The target is bacterial tRNA pseudouridine synthase B.

Target sequence: MLGFFLINKPKGITSHDVVGYLRRITGEKTIGHAGTLDPLAEGLMIVAIGREFTKRISEFSKLDKEYMAEATLGAISTTYDAEGDITPSNLPLVRGGEVGLPTPQEEDVMEVLQGFVGKQGQMPPIYSAKKIKGQKAYNLARQGKAVELVPVPINIYEIKLLNYRYPLLKFSVKVSSGTYIRSLVHDLGQKLGVGAYMSGLIRTTVGDYKLEQAIDLYQIKSVVDLHLVI

Starting minibinder sequence: NNQELLNEDKKFTISELGHFVDETKDYADKAKDNIKSYEKEYKEEKSSKSRAELKVYIRVHKEMVKDFEAFLKVLKIALAAEEAKQ

The two are predicted to dock like this:
Amino acid sequence: MLGFFLINKPKGITSHDVVGYLRRITGEKTIGHAGTLDPLAEGLMIVAIGREFTKRISEFSKLDKEYMAEATLGAISTTYDAEGDITPSNLPLVRGGEVGLPTPQEEDVMEVLQGFVGKQGQMPPIYSAKKIKGQKAYNLARQGKAVELVPVPINIYEIKLLNYRYPLLKFSVKVSSGTYIRSLVHDLGQKLGVGAYMSGLIRTTVGDYKLEQAIDLYQIKSVVDLHLVI
Amino acid sequence: NNQELLNEDKKFTISELGHFVDETKDYADKAKDNIKSYEKEYKEEKSSKSRAELKVYIRVHKEMVKDFEAFLKVLKIALAAEEAKQ
Repeated sequence: MLGFFLINKPKGITSHDVVGYLRRITGEKTIGHAGTLDPLAEGLMIVAIGREFTKRISEFSKLDKEYMAEATLGAISTTYDAEGDITPSNLPLVRGGEVGLPTPQEEDVMEVLQGFVGKQGQMPPIYSAKKIKGQKAYNLARQGKAVELVPVPINIYEIKLLNYRYPLLKFSVKVSSGTYIRSLVHDLGQKLGVGAYMSGLIRTTVGDYKLEQAIDLYQIKSVVDLHLVI
Repeated sequence: NNQELLNEDKKFTISELGHFVDETKDYADKAKDNIKSYEKEYKEEKSSKSRAELKVYIRVHKEMVKDFEAFLKVLKIALAAEEAKQ
């Protein structure tokens, strides 16, 4: 079975695990995907099966994306998500012998979210390979030269508040390719003054393709379960 | 002496190495796309200050592509070696 397929990646496995599973089911060696989802993330993944289709996978990688994101306010993370080292960043205040926890109002959250709509520069997050021996090799390839970081151009087309109950914030966002939702959540927490990290992520849309059209990965038991959607 | 090196190095599963390959390729591809975007913007930009900034961004991203592609080769070799052990 060769072509492009819409796969619903489950939480807790890598994008490479998805490819490995499908390779085992189909017997096809040449399989690629359009846009990595971290292990923590779930949702829509476009997969190419067969050499002629993997050559074209970049056509999907550049498409606009839509996500549902969960942010946890009041703490920050070294990776900007739940996989990093998490440090509390919103501490109780004592006023006249009373202990209070300053939390943003929903109106303030909505205002800050809307302030991110539009074209902007975004500082990239730390990628996970930095924590390993491979990162040391990367640094050696630069011959000791300091890493120079610059903002990445992104466009955020739309943000909708879905649910807010401190410390949990859920929102949907439509973004250009290359946007890091982890960085958006971090920047949101800084703007609110309490800190935040990304605790959940679902990719719901890639271009015109929607998660509802996708096949759950583990429901695919044989090639007959695969359906060409593209 | 091999045992001491193994104690300092973390072993990574095929799953983890595969993720590192995917992630590094994504970063390289994004940097290439950013170069194209900056080059398009540079063609239309008239401010000398803004043109100078765009040139810096283009240079930095070209360096990033080179570095990510070099690291990607290392990661792919490591992944292939681990897959061959299955």

Every structure and effect described here rests on a computed prediction of the interface, not on a measurement.

Problem: Binder D26 hydrogen-bonds to the backbone and side chain of target T36, while binder L79 grazes target H16. Does D26N/L79N bring stronger predicted binding than the starting design, our baseline?

Solution: No, predicted binding weakens sharply, and the baseline stays. The variant cannot be placed reliably on the target. Its T36 bonds may need a carboxylate, but either substitution could be responsible.

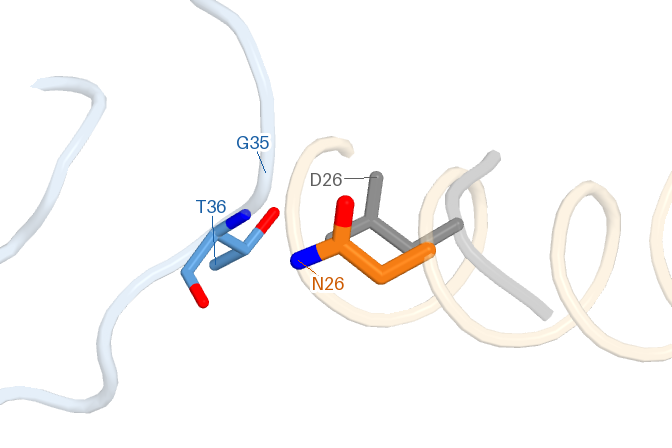
D26N laid onto the earlier pose near target G35 and T36, with the old side chain gray, the new one orange and target residues blue. Throughout, dashed lines are the polar contacts of just the one model drawn; the text follows the consensus of the predictions, so the two can differ.

Problem: Binder G18, in helix 2, just brushes target H16. Assume G18S is introduced. Is binding predicted to drop?

Solution: Yes, it is predicted to drop steeply, so glycine stays. No dependable bound arrangement emerges. Perhaps the helix passes too close to the target for even a small side chain.

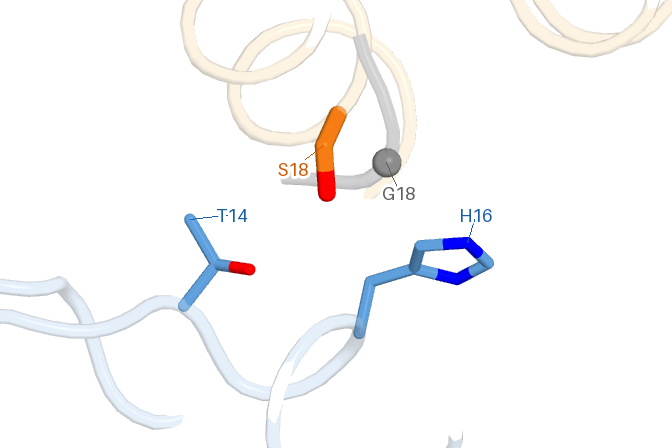
G18S beside target T14 and H16.

Problem: Binder M64, in helix 3, has no consistent contact with the target. True or false: M64N costs the binder some predicted binding.

Solution: False; it gains predicted binding, and M64N enters the baseline. Asparagine lightly touches target E148, and binder H61 now rests on target V150, though binder E83 loses its hydrogen bond to target H16. A shorter, polar residue may let this stretch settle closer.

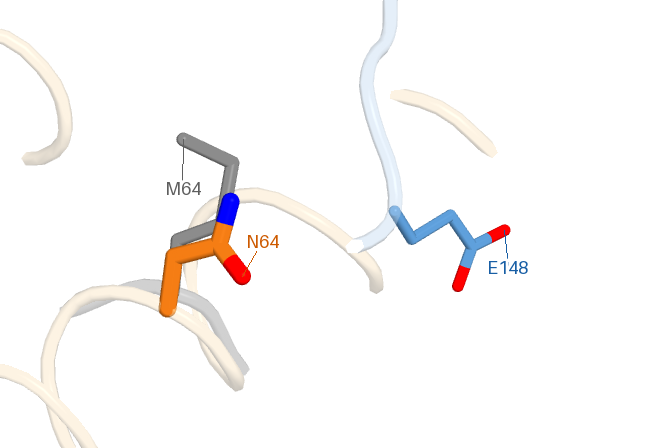
M64N beside target E148.

Problem: Binder F71 lies against target Y127, I132 and Y138. Does F71Y do anything to predicted binding at all?

Solution: Yes, it weakens it in the prediction, and phenylalanine stays. Tyrosine trades target I132 for A137 and A141, the binder shifts, and binder Y27 loses a hydrogen bond to target R182. The added hydroxyl probably fits poorly in this largely nonpolar patch.

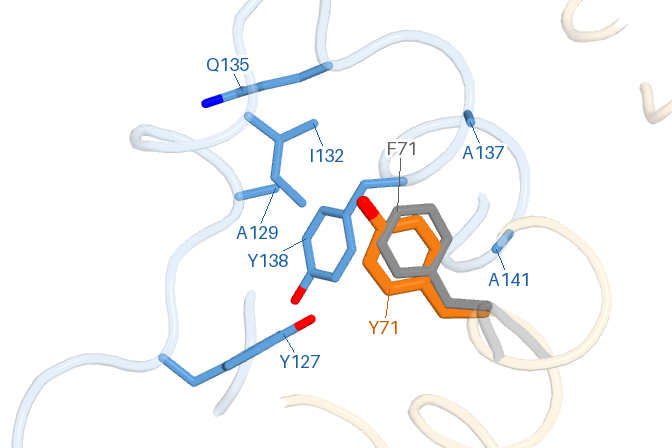
F71Y among target Y127, I132, A137, Y138 and A141.

Problem: Binder V56, in helix 3, makes no lasting target contact. Is V56R predicted to be deleterious to binding?

Solution: No, it is predicted to be advantageous and is carried forward. Arginine forms a salt bridge with target E148, replacing the one from binder R59, and binder E63 no longer sits near that like charge. The long, positive side chain may reach the glutamate more comfortably from here.

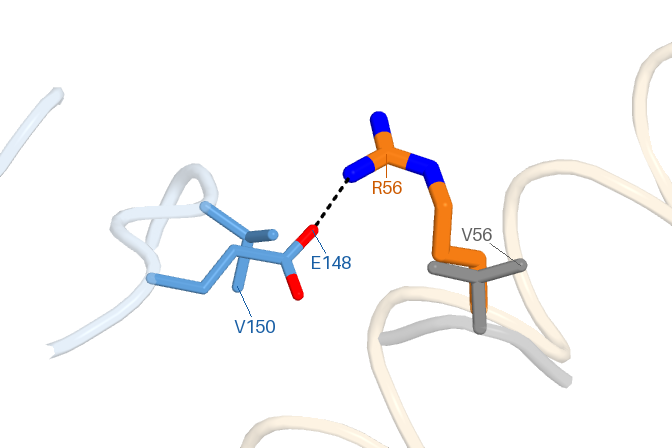
V56R with target E148 and V150.

Problem: Binder D22 hydrogen-bonds to target H33 and the backbone of target H16. It also nestles against target H33 and T36, bonding to the latter through its own backbone. What verdict would you give D22H?

Solution: Unfavourable; computed binding goes down, and the baseline stands. Histidine bonds to both target histidines and keeps the T36 contacts, but the bond to the H16 backbone disappears. A compact carboxylate probably serves that backbone better than a ring.

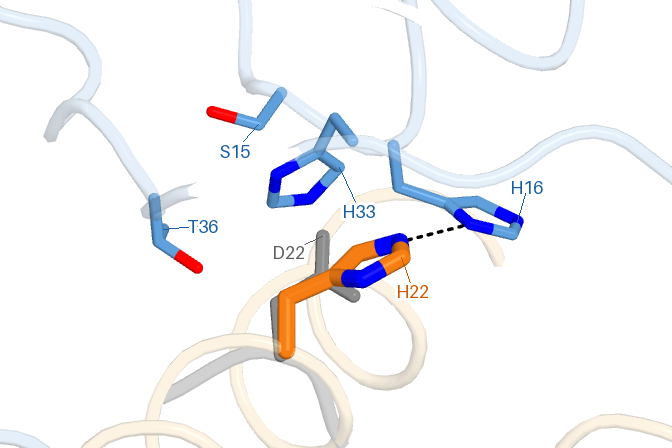
D22H with target H16, H33 and T36.

Problem: This step returns to binder D22 and its bonds to target H16, H33 and T36. Does D22A bring stronger predicted binding than the baseline?

Solution: No, predicted binding weakens greatly, so aspartate remains. Alanine retains only the backbone bond and packing with target T36. Histidine preserves some side-chain bonding and costs less, which suggests that these polar links are what matters.

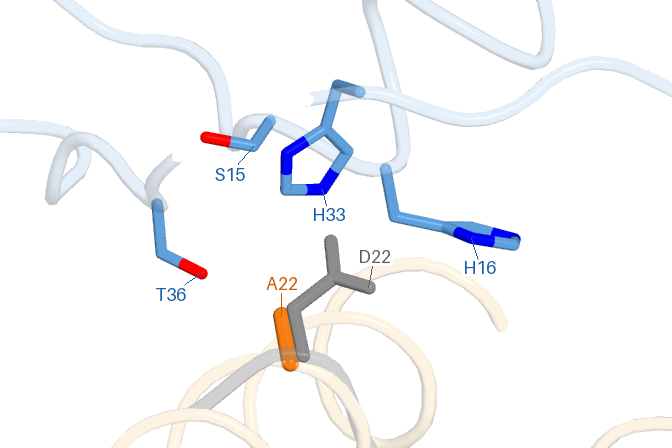
D22A with target H16, H33 and T36.

Problem: Binder F68 leans on target Y127 and Y138. Assume F68M is introduced. Is binding predicted to drop?

Solution: No, it is predicted to stay about level, and the baseline keeps phenylalanine. Methionine reaches the same two tyrosines, so hydrophobic bulk seems sufficient without a ring.

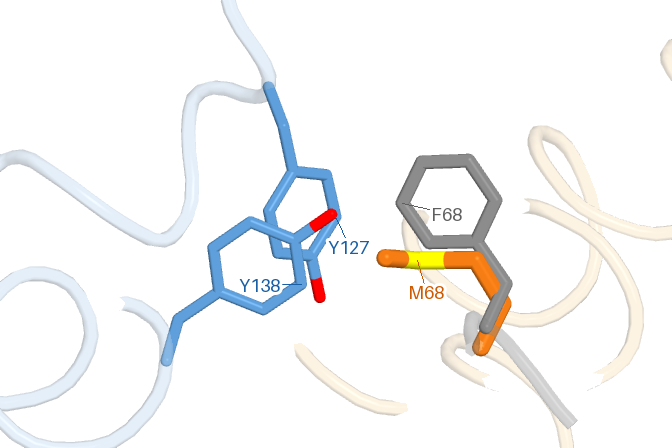
F68M with target Y127 and Y138.

Problem: Binder Y38 hydrogen-bonds to the backbone of target P151 and rests on target P153. True or false: Y38L costs some predicted binding.

Solution: True, predicted binding falls, and tyrosine stays. Leucine holds no stable target contact, and binder L5 parts from target L140. Tyrosine's reach, ring and hydroxyl likely suit this proline-rich stretch.

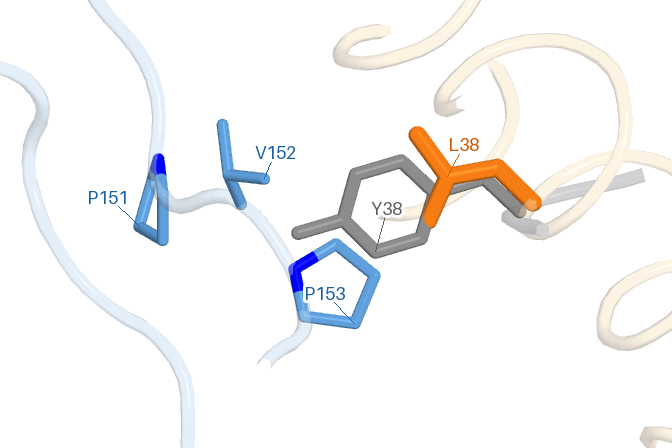
Y38L beside target P151, V152 and P153.

Problem: Binder D9, in helix 1, has no regular target partner, and binder S37 only skims target P153. Does D9L/S37F do anything to predicted binding?

Solution: Yes, modelled binding strengthens, and both substitutions join the baseline. Binder F37 presses on target P153, while binder L9 grazes target A137. Binder E4, L5 and E8 gain packing on target L140, A141 and K136 respectively, though binder D67 loses packing on target R142. A ring against proline and a closer helix 1 are both plausible causes, and this step cannot separate them.

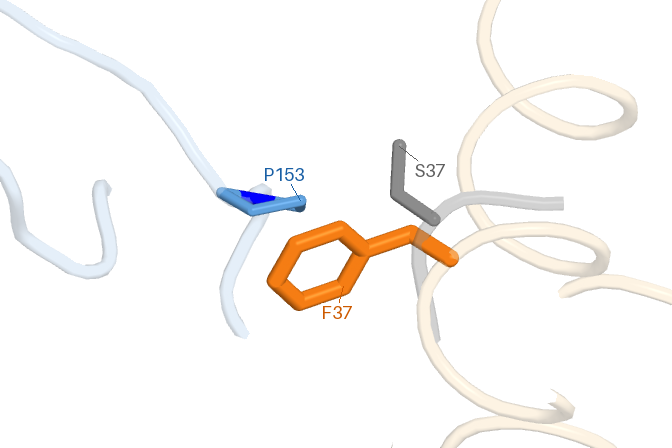
S37F beside target P153.

Problem: Binder F37 sits on target P153, and binder V60 on target E148 and V150. Is F37M/V60W predicted to be deleterious?

Solution: Yes, severely so in the prediction, and neither substitution is kept. Methionine still meets target P153, while tryptophan keeps only V150. Contacts change further away too: binder D26 loses its bond to the target T36 backbone, and binder E23 gains a salt bridge with target R182. Bulky tryptophan may displace the binder, but losing the ring at 37 could also matter.

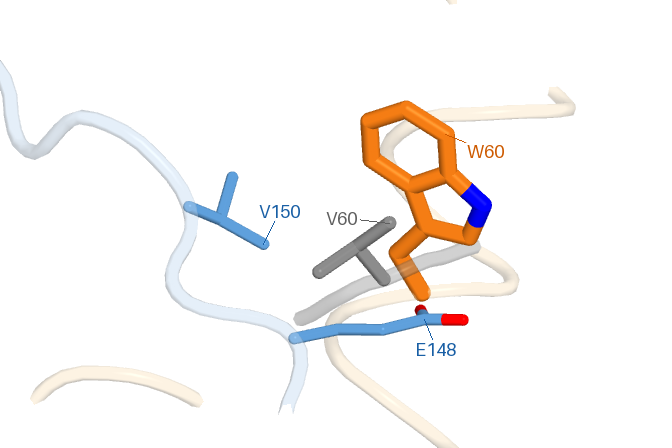
V60W with target E148 and V150.

Problem: Binder N34 lies against target V152 and P153. What verdict would you give N34A?

Solution: Favourable; predicted binding goes up, making this the baseline. Alanine touches only target V152, but binder Y38 gains packing on target P151, and binder H61 and N64 bond to the backbones of target P151 and E148 respectively. Binder D26 loses its bond to the target T36 backbone. A small nonpolar residue probably lets the target's E148 to P151 loop draw nearer.

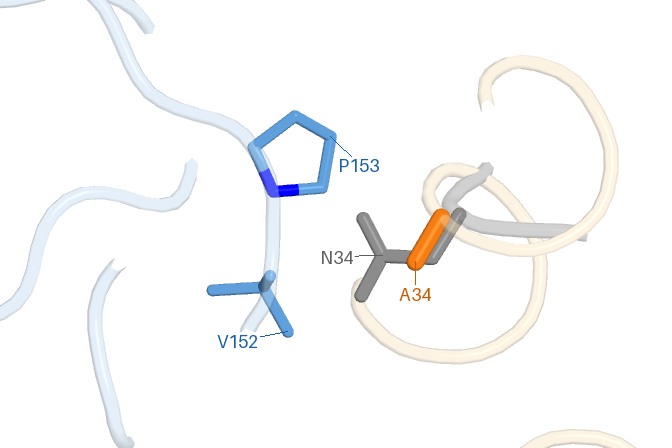
N34A with target V152 and P153.

Problem: Binder F20 rests against target G134. Does F20E bring stronger predicted binding than the baseline?

Solution: No, predicted binding roughly matches the baseline, which is retained. Glutamate hydrogen-bonds to target Y127, and binder E16 now meets target K133. These gains may offset the lost ring contact.

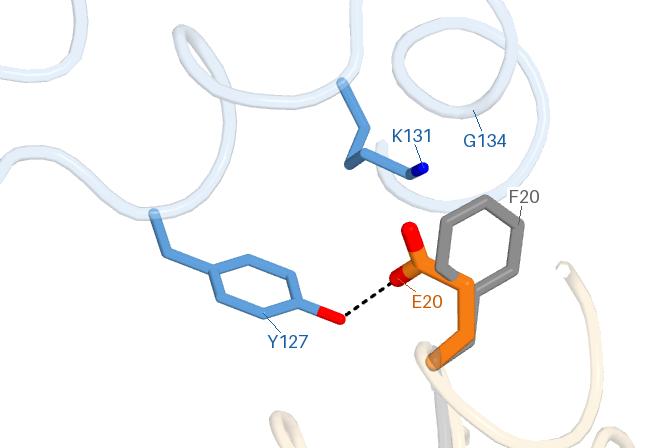
F20E with target Y127, K131 and G134.

Problem: Binder H19 contacts target T14 and D38. Assume H19Y is introduced. Is binding predicted to drop?

Solution: No, it is predicted to hold about level, and histidine stays. Tyrosine lies on target P39 instead. Packing elsewhere is both gained, as between binder A34 and target P153, and lost, as between binder F71 and target Y127, in an apparently even trade.

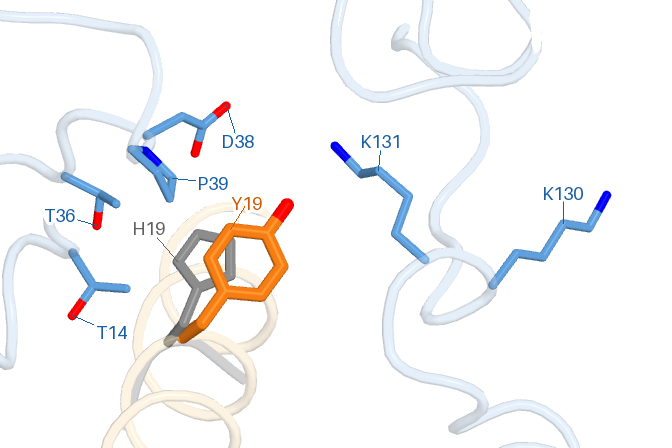
H19Y near target T14, D38 and P39.

Problem: Binder K30 lies along target G178 and Y180. True or false: K30N costs some predicted binding.

Solution: False; predicted binding is essentially retained, and the baseline is unchanged. Asparagine hydrogen-bonds to target Y180, and binder A34 picks up target P153, which may compensate for the lost lysine packing.

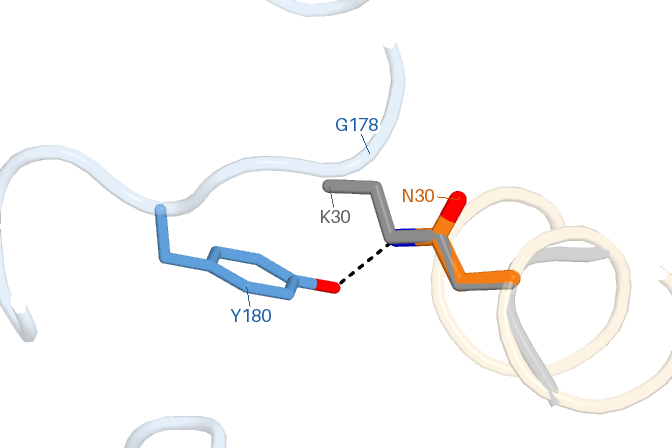
K30N with target G178 and Y180.

The best design of the series carries D9L/N34A/S37F/V56R/M64N and is predicted to bind far better than the start.

Its sequence: NNQELLNELKKFTISELGHFVDETKDYADKAKDAIKFYEKEYKEEKSSKSRAELKRYIRVHKENVKDFEAFLKVLKIALAAEEAKQ

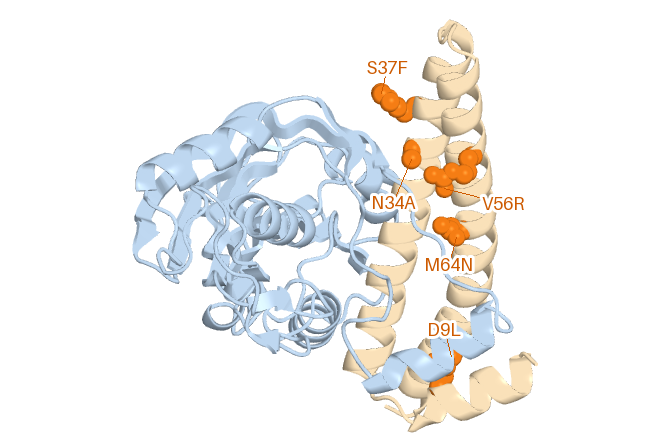
The whole final complex, with the target pale blue, the binder pale orange and side chains that differ from the start as orange spheres.

So what does this target want from a binder? Near target H16, H33 and T36, the predictions favour glycine at binder position 18 and aspartate at 22. Keeping binder D26 is prudent, although it is only changed together with L79. Against target Y127 and Y138, they favour hydrophobic side chains: phenylalanine at binder position 71, and phenylalanine or methionine at 68.

Along target E148 to P153, they favour a binder with a small alanine at 34, a hydrogen-bonding tyrosine at 38, a positive arginine at 56 and a polar asparagine at 64. Leucine at 9 and phenylalanine at 37 are favoured as a pair. Binder positions 19, 20 and 30 each tolerate the one alternative tried.

In the binder, the predictions argue against serine at 18, histidine or alanine at 22, leucine at 38 and an added hydroxyl at 71, as well as the combinations D26N/L79N and F37M/V60W.